Interviewer: The target is a MoaD/ThiS family protein from Bacillota: MQVKIKVYPPPFIKADALDQDNFIEIDEGGTLRQIYQKLKIPLFLSPFIYSTVNYKKTNLDTSLKKGDIVSFISFMSGG

The starting antibody Fv, numbered sequentially along each chain, is: VH: EVQLQESGPGLVKPSETLSLTCTVSGDSVTRNAWNWIRQPPGRALEWMGYIDYDGDTLYSLSLRSRITISRDTSKNQYSLRLSSVTAADTAMYYCALMTSRRLAFAYWGQGTTVTVSS VL: DIVLTQSPSSLSASVGDRVTITCRASESLSEILRRFNHWFQQKPGKAPKLLIYLTSKLDSGVPSRFSGSGSGTDFTLTISSLQPEDFATYYCQQGEDDSLTFGQGTKLEIK

A model of the two together, with the target as the first chain:
Amino acid sequence: MQVKIKVYPPPFIKADALDQDNFIEIDEGGTLRQIYQKLKIPLFLSPFIYSTVNYKKTNLDTSLKKGDIVSFISFMSGG
Amino acid sequence: EVQLQESGPGLVKPSETLSLTCTVSGDSVTRNAWNWIRQPPGRALEWMGYIDYDGDTLYSLSLRSRITISRDTSKNQYSLRLSSVTAADTAMYYCALMTSRRLAFAYWGQGTTVTVSS
Amino acid sequence: DIVLTQSPSSLSASVGDRVTITCRASESLSEILRRFNHWFQQKPGKAPKLLIYLTSKLDSGVPSRFSGSGSGTDFTLTISSLQPEDFATYYCQQGEDDSLTFGQGTKLEIK
Repeated sequence: MQVKIKVYPPPFIKADALDQDNFIEIDEGGTLRQIYQKLKIPLFLSPFIYSTVNYKKTNLDTSLKKGDIVSFISFMSGG
Repeated sequence: EVQLQESGPGLVKPSETLSLTCTVSGDSVTRNAWNWIRQPPGRALEWMGYIDYDGDTLYSLSLRSRITISRDTSKNQYSLRLSSVTAADTAMYYCALMTSRRLAFAYWGQGTTVTVSS
Repeated sequence: DIVLTQSPSSLSASVGDRVTITCRASESLSEILRRFNHWFQQKPGKAPKLLIYLTSKLDSGVPSRFSGSGSGTDFTLTISSLQPEDFATYYCQQGEDDSLTFGQGTKLEIK
């Protein structure tokens, strides 16, 4: 019932929920919103974080499947 | 400079839908979240929800079943609909922008009063 | 849901006084969430105005007599030498995961 997702987290997050190879498990039918929640990224920041699934900009309710790659590009991380 | 202006009916009957529009003008080079915030007479501010640049929404838990925020990019406007209103929804309604440079409500409209009454 | 409690709810002070207003979150905040505390000033009949963002940063055009700080669940707005234009209601605001919550406000009146 769980699927593995590869995640490149934003630099301002301690990604304790990722394993050593940057994988996280989510329930089947899980969404990008669940990735935010598992990484403890505040949802109210989502407007300011460019998040992609398989290199395409996607919304929070997009369903994920096994082997998907989630990347976070934060324009808050620069200085 | 960014400017916001609320518009809509000042009086709404109980059980009907409150509908407001925020018109946004001015030069903005950053992504923003487009918020609605209300203030009942003599009381604290209450965040209601937002719509972002990509059309994603986030709504406060207490209003989630009754609120819809939408935008019309052709008119540079975003709107609030709040269904099934009661006297408790009587308030000053503000549109406000949460900006990427502040991550806070940096720009506010002047506000518009909505009264829910028979 | 988090509740923000401001102290005091109201106070009277004289021009030149040092004023401190506190804001306490009802629940612990994660390290990242503690950054997202902001302060607003509101005068009667006017929209709120951003004063302090990200706990301690002054918004553009805000006088340096205003300062903000915070640690854990406690946040503070300080006005070092009160001016006539500072009599207003002050709100703290905190981001928490999926909500943006305001405190109940602190009304600052002339003594």

Designer: None of these binders has been made or assayed, so all structures and effects on binding are predictions.

Interviewer: What does the first step, VH D54Y + VH L58F + VL L100N, do?

Designer: It is predicted to diminish binding sharply. Originally, VH Asp54 forms a salt bridge with target Lys57, and both leucines rest against target Phe44. The variant cannot be placed reliably, so lost charge pairing and hydrophobic cover are only plausible causes.

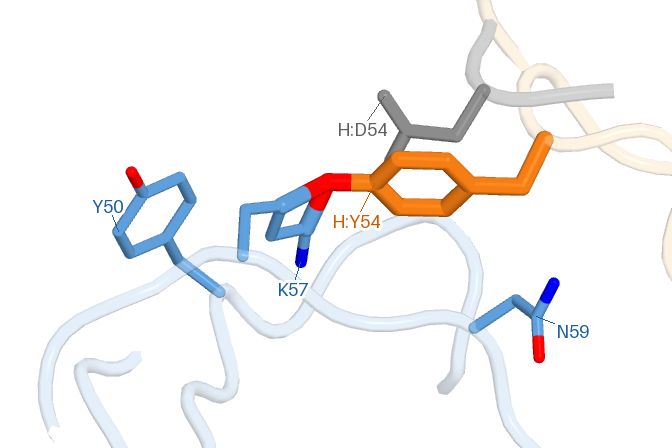
VH D54Y is shown with the old side chain gray, the new one orange, and target Tyr50, Lys57 and Asn59 blue. Here and below, any dashes link polar atoms that lie close in one sampled model; only those that persist from model to model count as bonds in the text.

Interviewer: From the start again, what about VH D52G + VH D56S + VH L58P + VL D97N?

Designer: The modelled interaction gets weaker. VH Gly52 gives up target Pro47, and VH Pro58 leaves target Phe44, joining VH Ser56 against target Leu60. VL Asn97 keeps a backbone hydrogen bond to target Leu43 but not to Phe44. Loosening this hydrophobic patch may be the cost.

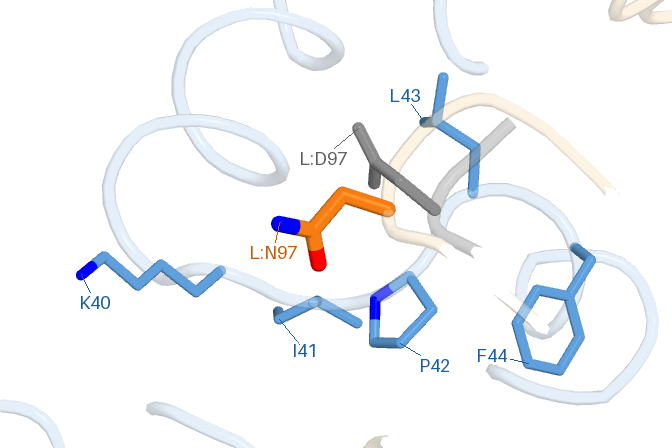
VL D97N appears beside target Lys40 through Phe44.

Interviewer: And VH R31P + VH D52P + VL F36L + VL G95T?

Designer: That design is less likely to bind, by the model. VH Pro31 loses the arginine's contact with target Phe75, while VH Pro52 still meets target Pro47. VL Leu36 no longer reaches target Phe44, and although VL Thr95 now does, it may not replace an aromatic ring.

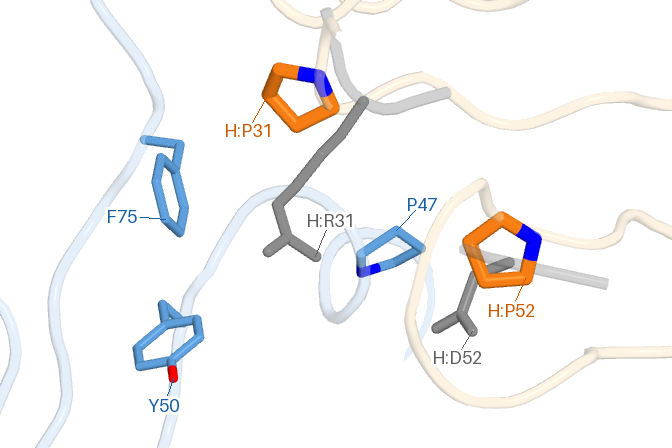
VH R31P + VH D52P are shown with target Pro47, Tyr50 and Phe75.

Interviewer: What happens with VH D52S alone?

Designer: It is predicted to boost binding, giving the best design so far. Serine still touches target Pro47, and neighbouring VH Tyr53 gains contacts with target Pro47, Ile49 and Lys57, though VH Arg31 leaves target Phe75. A small, neutral side chain probably suits the nonpolar proline ring better than a carboxylate does.

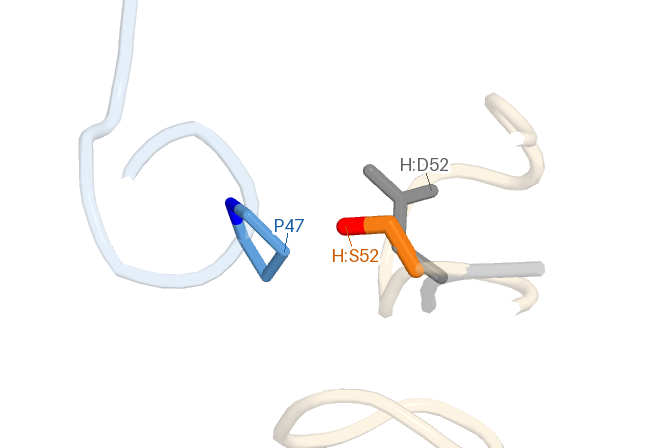
VH D52S sits beside target Pro47.

Interviewer: Keeping that serine, how does VH N32Y + VH Y53F + VH S100P + VL G95N fare?

Designer: The modelled interaction gets much weaker, with no dependable structure to explain why. VH Tyr53 and Ser100 otherwise hydrogen-bond to the target backbone at Ile49 and Ser77. Phenylalanine lacks the hydroxyl and proline the backbone NH, but no single substitution can be blamed.

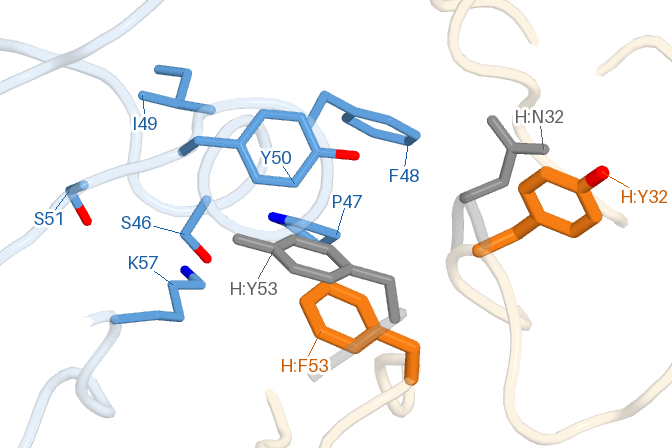
VH Y53F + VH N32Y appear with target Ser46 through Ser51 and Lys57.

Interviewer: What of VH Y50F + VH Y53D + VH D56Y?

Designer: Predicted binding diminishes. VH Phe50 keeps its packing but loses hydrogen bonds to target Leu43 and Ser46, and VH Asp53 finds no lasting partner. VH Tyr56 trades hydrogen bonds with target Asn59 and Leu60 for packing on Ser46 and Leu60. These polar losses may add up.

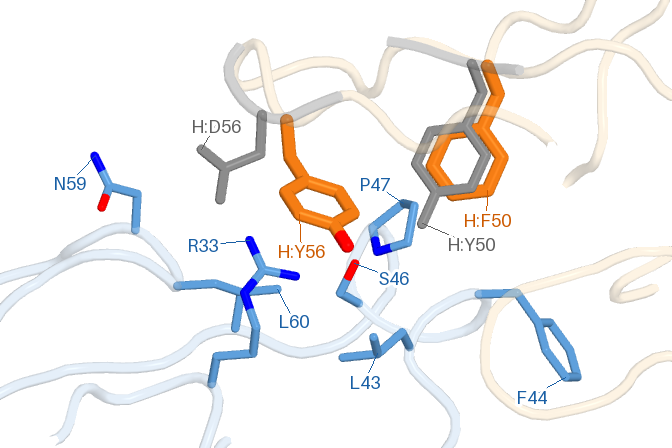
VH Y50F + VH D56Y are shown with target residues including Leu43, Ser46, Asn59 and Leu60.

Interviewer: And VH S100R + VL E96G + VL D98T?

Designer: By the model, this variant is less likely to bind. VH Arg100 still lies against target Phe48, but backbone hydrogen bonds to the target's tail, Ser77 through Gly79, disappear. VL Thr98 only grazes target Leu43, which the aspartate packs against. Either loss could matter.

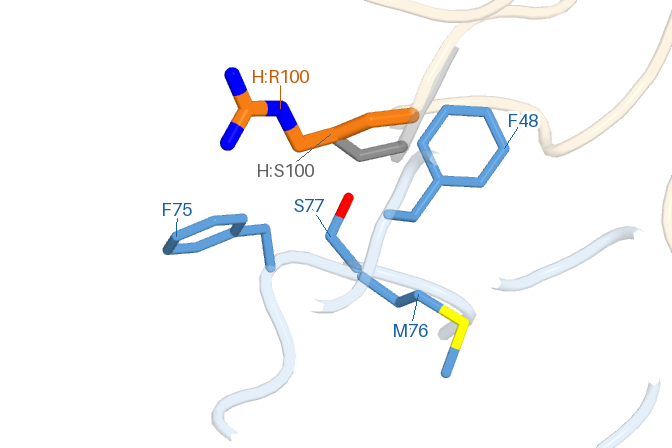
VH S100R appears with target Phe48, Phe75, Met76 and Ser77.

Interviewer: Where does VH N32V + VL D97Y + VL D98E lead?

Designer: The modelled interaction gets stronger, and all three substitutions carry forward. VL Tyr97 keeps the backbone bond to target Leu43 and adds packing on Lys40 and Pro42. The longer VL Glu98 hydrogen-bonds to target Gln37, while VH Val32 stays peripheral. The wider VL footprint seems to outweigh the loss of VH Tyr53's contacts.

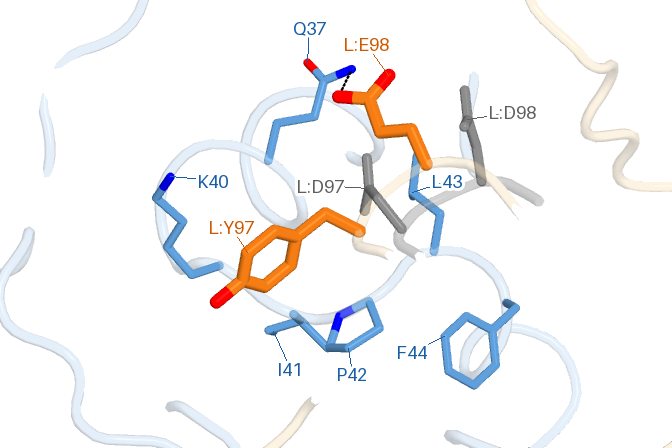
VL D97Y + VL D98E are shown with target Gln37 and Lys40 through Phe44.

Interviewer: How about VH A33L + VH Y50R + VH S100F?

Designer: It is far less likely to bind, by the model. The contacts explain this poorly: VH Leu33 adds target Phe48, VH Phe100 adds target Phe75, and VH Arg50 gains hydrogen bonds. VH Asp54 and Asp56 do lose target Asn59, and crowding or a buried positive charge might contribute.

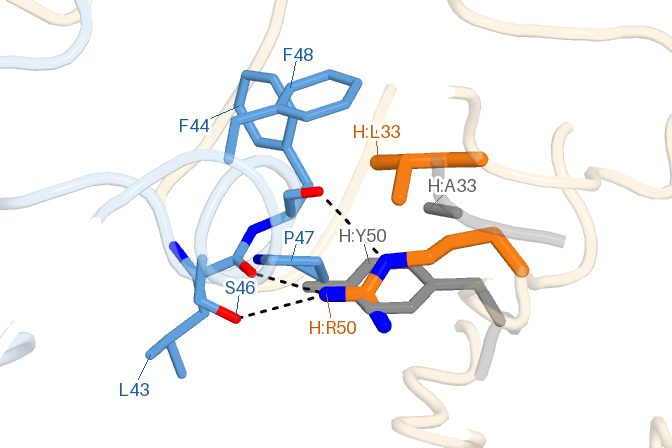
VH Y50R + VH A33L appear with target Leu43, Phe44, Ser46, Pro47 and Phe48.

Interviewer: What does VH T57Q do?

Designer: Predicted binding is essentially unchanged, so threonine stays. Both residues bond to target Arg33 through their backbone, which may be why the side chain matters little, even though nearby hydrogen bonds to target Asn59 drop out.

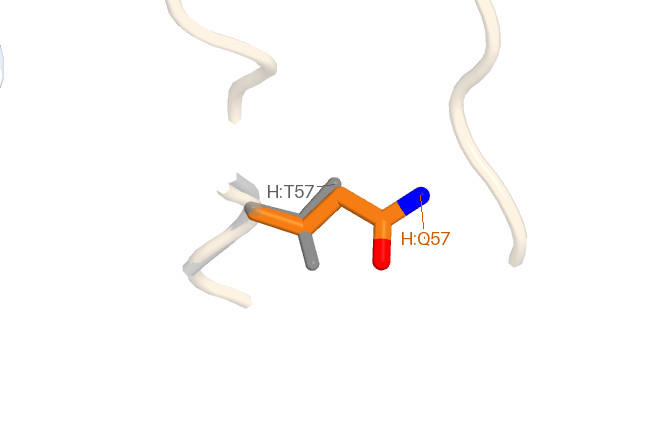
VH T57Q is shown with no target residue near enough to draw.

Interviewer: And VH Y50H + VH M98L + VL F36Y + VL E96D?

Designer: This step is predicted to boost binding and becomes the best design so far. VH His50 retains target Phe44 and Pro47 without the tyrosine's bond to Leu43. VH Leu98 still covers target Phe48, VL Tyr36 keeps target Phe44 and Leu45, and VL Asp96 remains marginal. The gain may lie elsewhere: VH Leu58, Ser100 and Leu103 pick up target Phe44, Gly78 and Ser77, respectively.

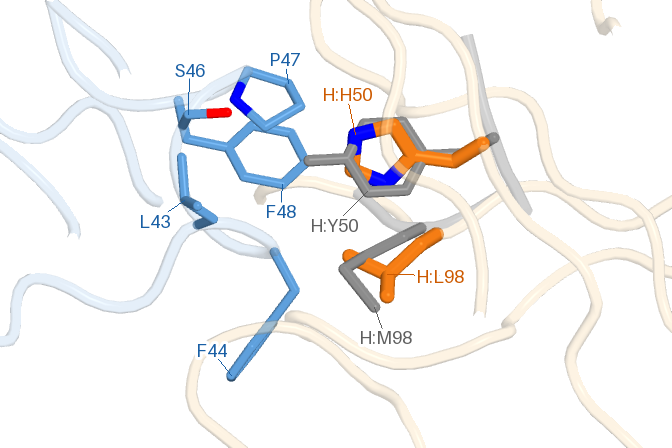
VH Y50H + VH M98L appear with target Leu43, Phe44, Ser46, Pro47 and Phe48.

Interviewer: What comes of VH D56V + VH R101S + VL Y97Q + VL E98Y?

Designer: The modelled interaction weakens. VH Val56 cannot keep the aspartate's hydrogen bonds to target Asn59 and Leu60, and the salt bridge to target Lys57 goes too. VL Gln97 loses target Pro42, and VL Tyr98 loses the bond to target Gln37. New bonds to the target backbone at Ile41 and Gly79 apparently do not compensate.

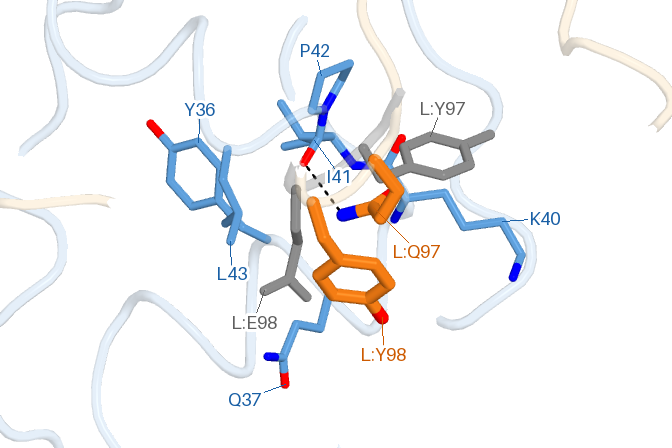
VL Y97Q + VL E98Y are shown with target Tyr36, Gln37 and Lys40 through Leu43.

Interviewer: What about VH H50Y + VL Y36F + VL D96G + VL Y97D?

Designer: Binding is predicted to diminish. VH Tyr50 recovers its bond to target Leu43, and VL Phe36 packs as the tyrosine does. VL Asp97, however, no longer covers target Lys40 and Pro42, which suggests the ring there is useful.

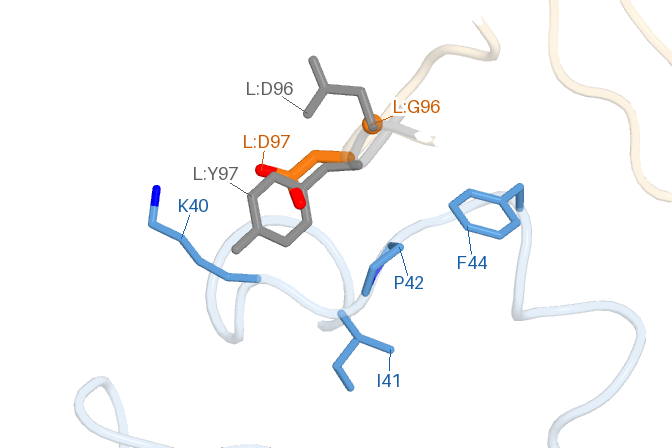
VL Y97D + VL D96G appear with target Lys40, Ile41, Pro42 and Phe44.

Interviewer: And VH H50Y + VH R101S + VL Y97V?

Designer: The model makes this one less likely to bind. VH Tyr50 again bonds to target Leu43, but VH Ser101 only brushes target Gly78, where the arginine packs. VL Val97 keeps its backbone bond yet seems too short to reach target Lys40 and Pro42.

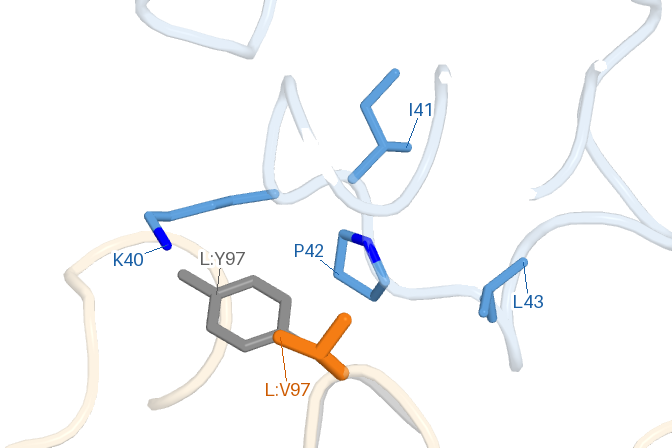
VL Y97V sits beside target Lys40 through Leu43.

Interviewer: How does VH D54G + VH D56L + VH L98S + VL Y97H fare?

Designer: The modelled interaction gets far weaker. VH Gly54 forfeits the salt bridge to target Lys57, and VH Leu56 the hydrogen bonds to target Asn59 and Leu60. VH Ser98 scarcely reaches target Phe48, and VL His97 loses target Lys40 and Pro42. Losing polar anchors and packing together probably explains the size of the drop.

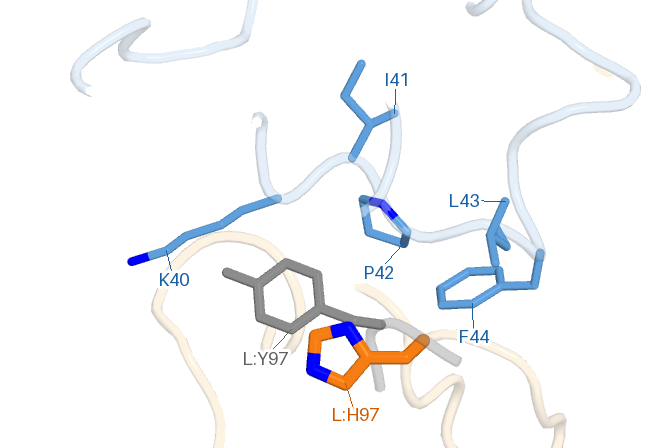
VL Y97H is shown with target Lys40 through Phe44.

Interviewer: Which design is best overall?

Designer: The one from step eleven, which the model makes far more likely to bind than the start. It carries VH N32V + Y50H + D52S + M98L and VL F36Y + E96D + D97Y + D98E: VH: EVQLQESGPGLVKPSETLSLTCTVSGDSVTRVAWNWIRQPPGRALEWMGHISYDGDTLYSLSLRSRITISRDTSKNQYSLRLSSVTAADTAMYYCALLTSRRLAFAYWGQGTTVTVSS VL: DIVLTQSPSSLSASVGDRVTITCRASESLSEILRRYNHWFQQKPGKAPKLLIYLTSKLDSGVPSRFSGSGSGTDFTLTISSLQPEDFATYYCQQGDYESLTFGQGTKLEIK

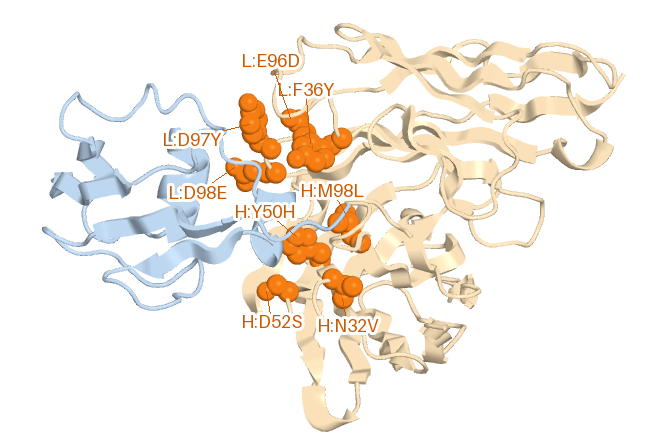
The whole final complex shows the target pale blue, the binder pale orange, and side chains that differ from the start as orange spheres.

Interviewer: So what does this target want from a binder?

Designer: The predictions favor uncharged cover for the target's hydrophobic stretch from Pro42 to Phe48. Rings at VH 50 and VL 36 and leucines at VH 58 and VL 100 surround target Phe44, while leucines at VH 98 and 103 meet target Phe48. Small VH Ala33 and Ser52 sit against target Pro47, and that serine is the only gain traced to a single substitution.

Around this core, they favor VL Tyr97 across target Lys40 and Pro42, VL Glu98 reaching target Gln37, and aspartates at VH 54 and 56 facing target Lys57 and Asn59. VH Ser100 and Arg101 hold the target's tail. Judging from combined substitutions, they argue against removing those aspartates, shrinking VL Tyr97, or crowding the core with bulk and charge, even when that adds contacts.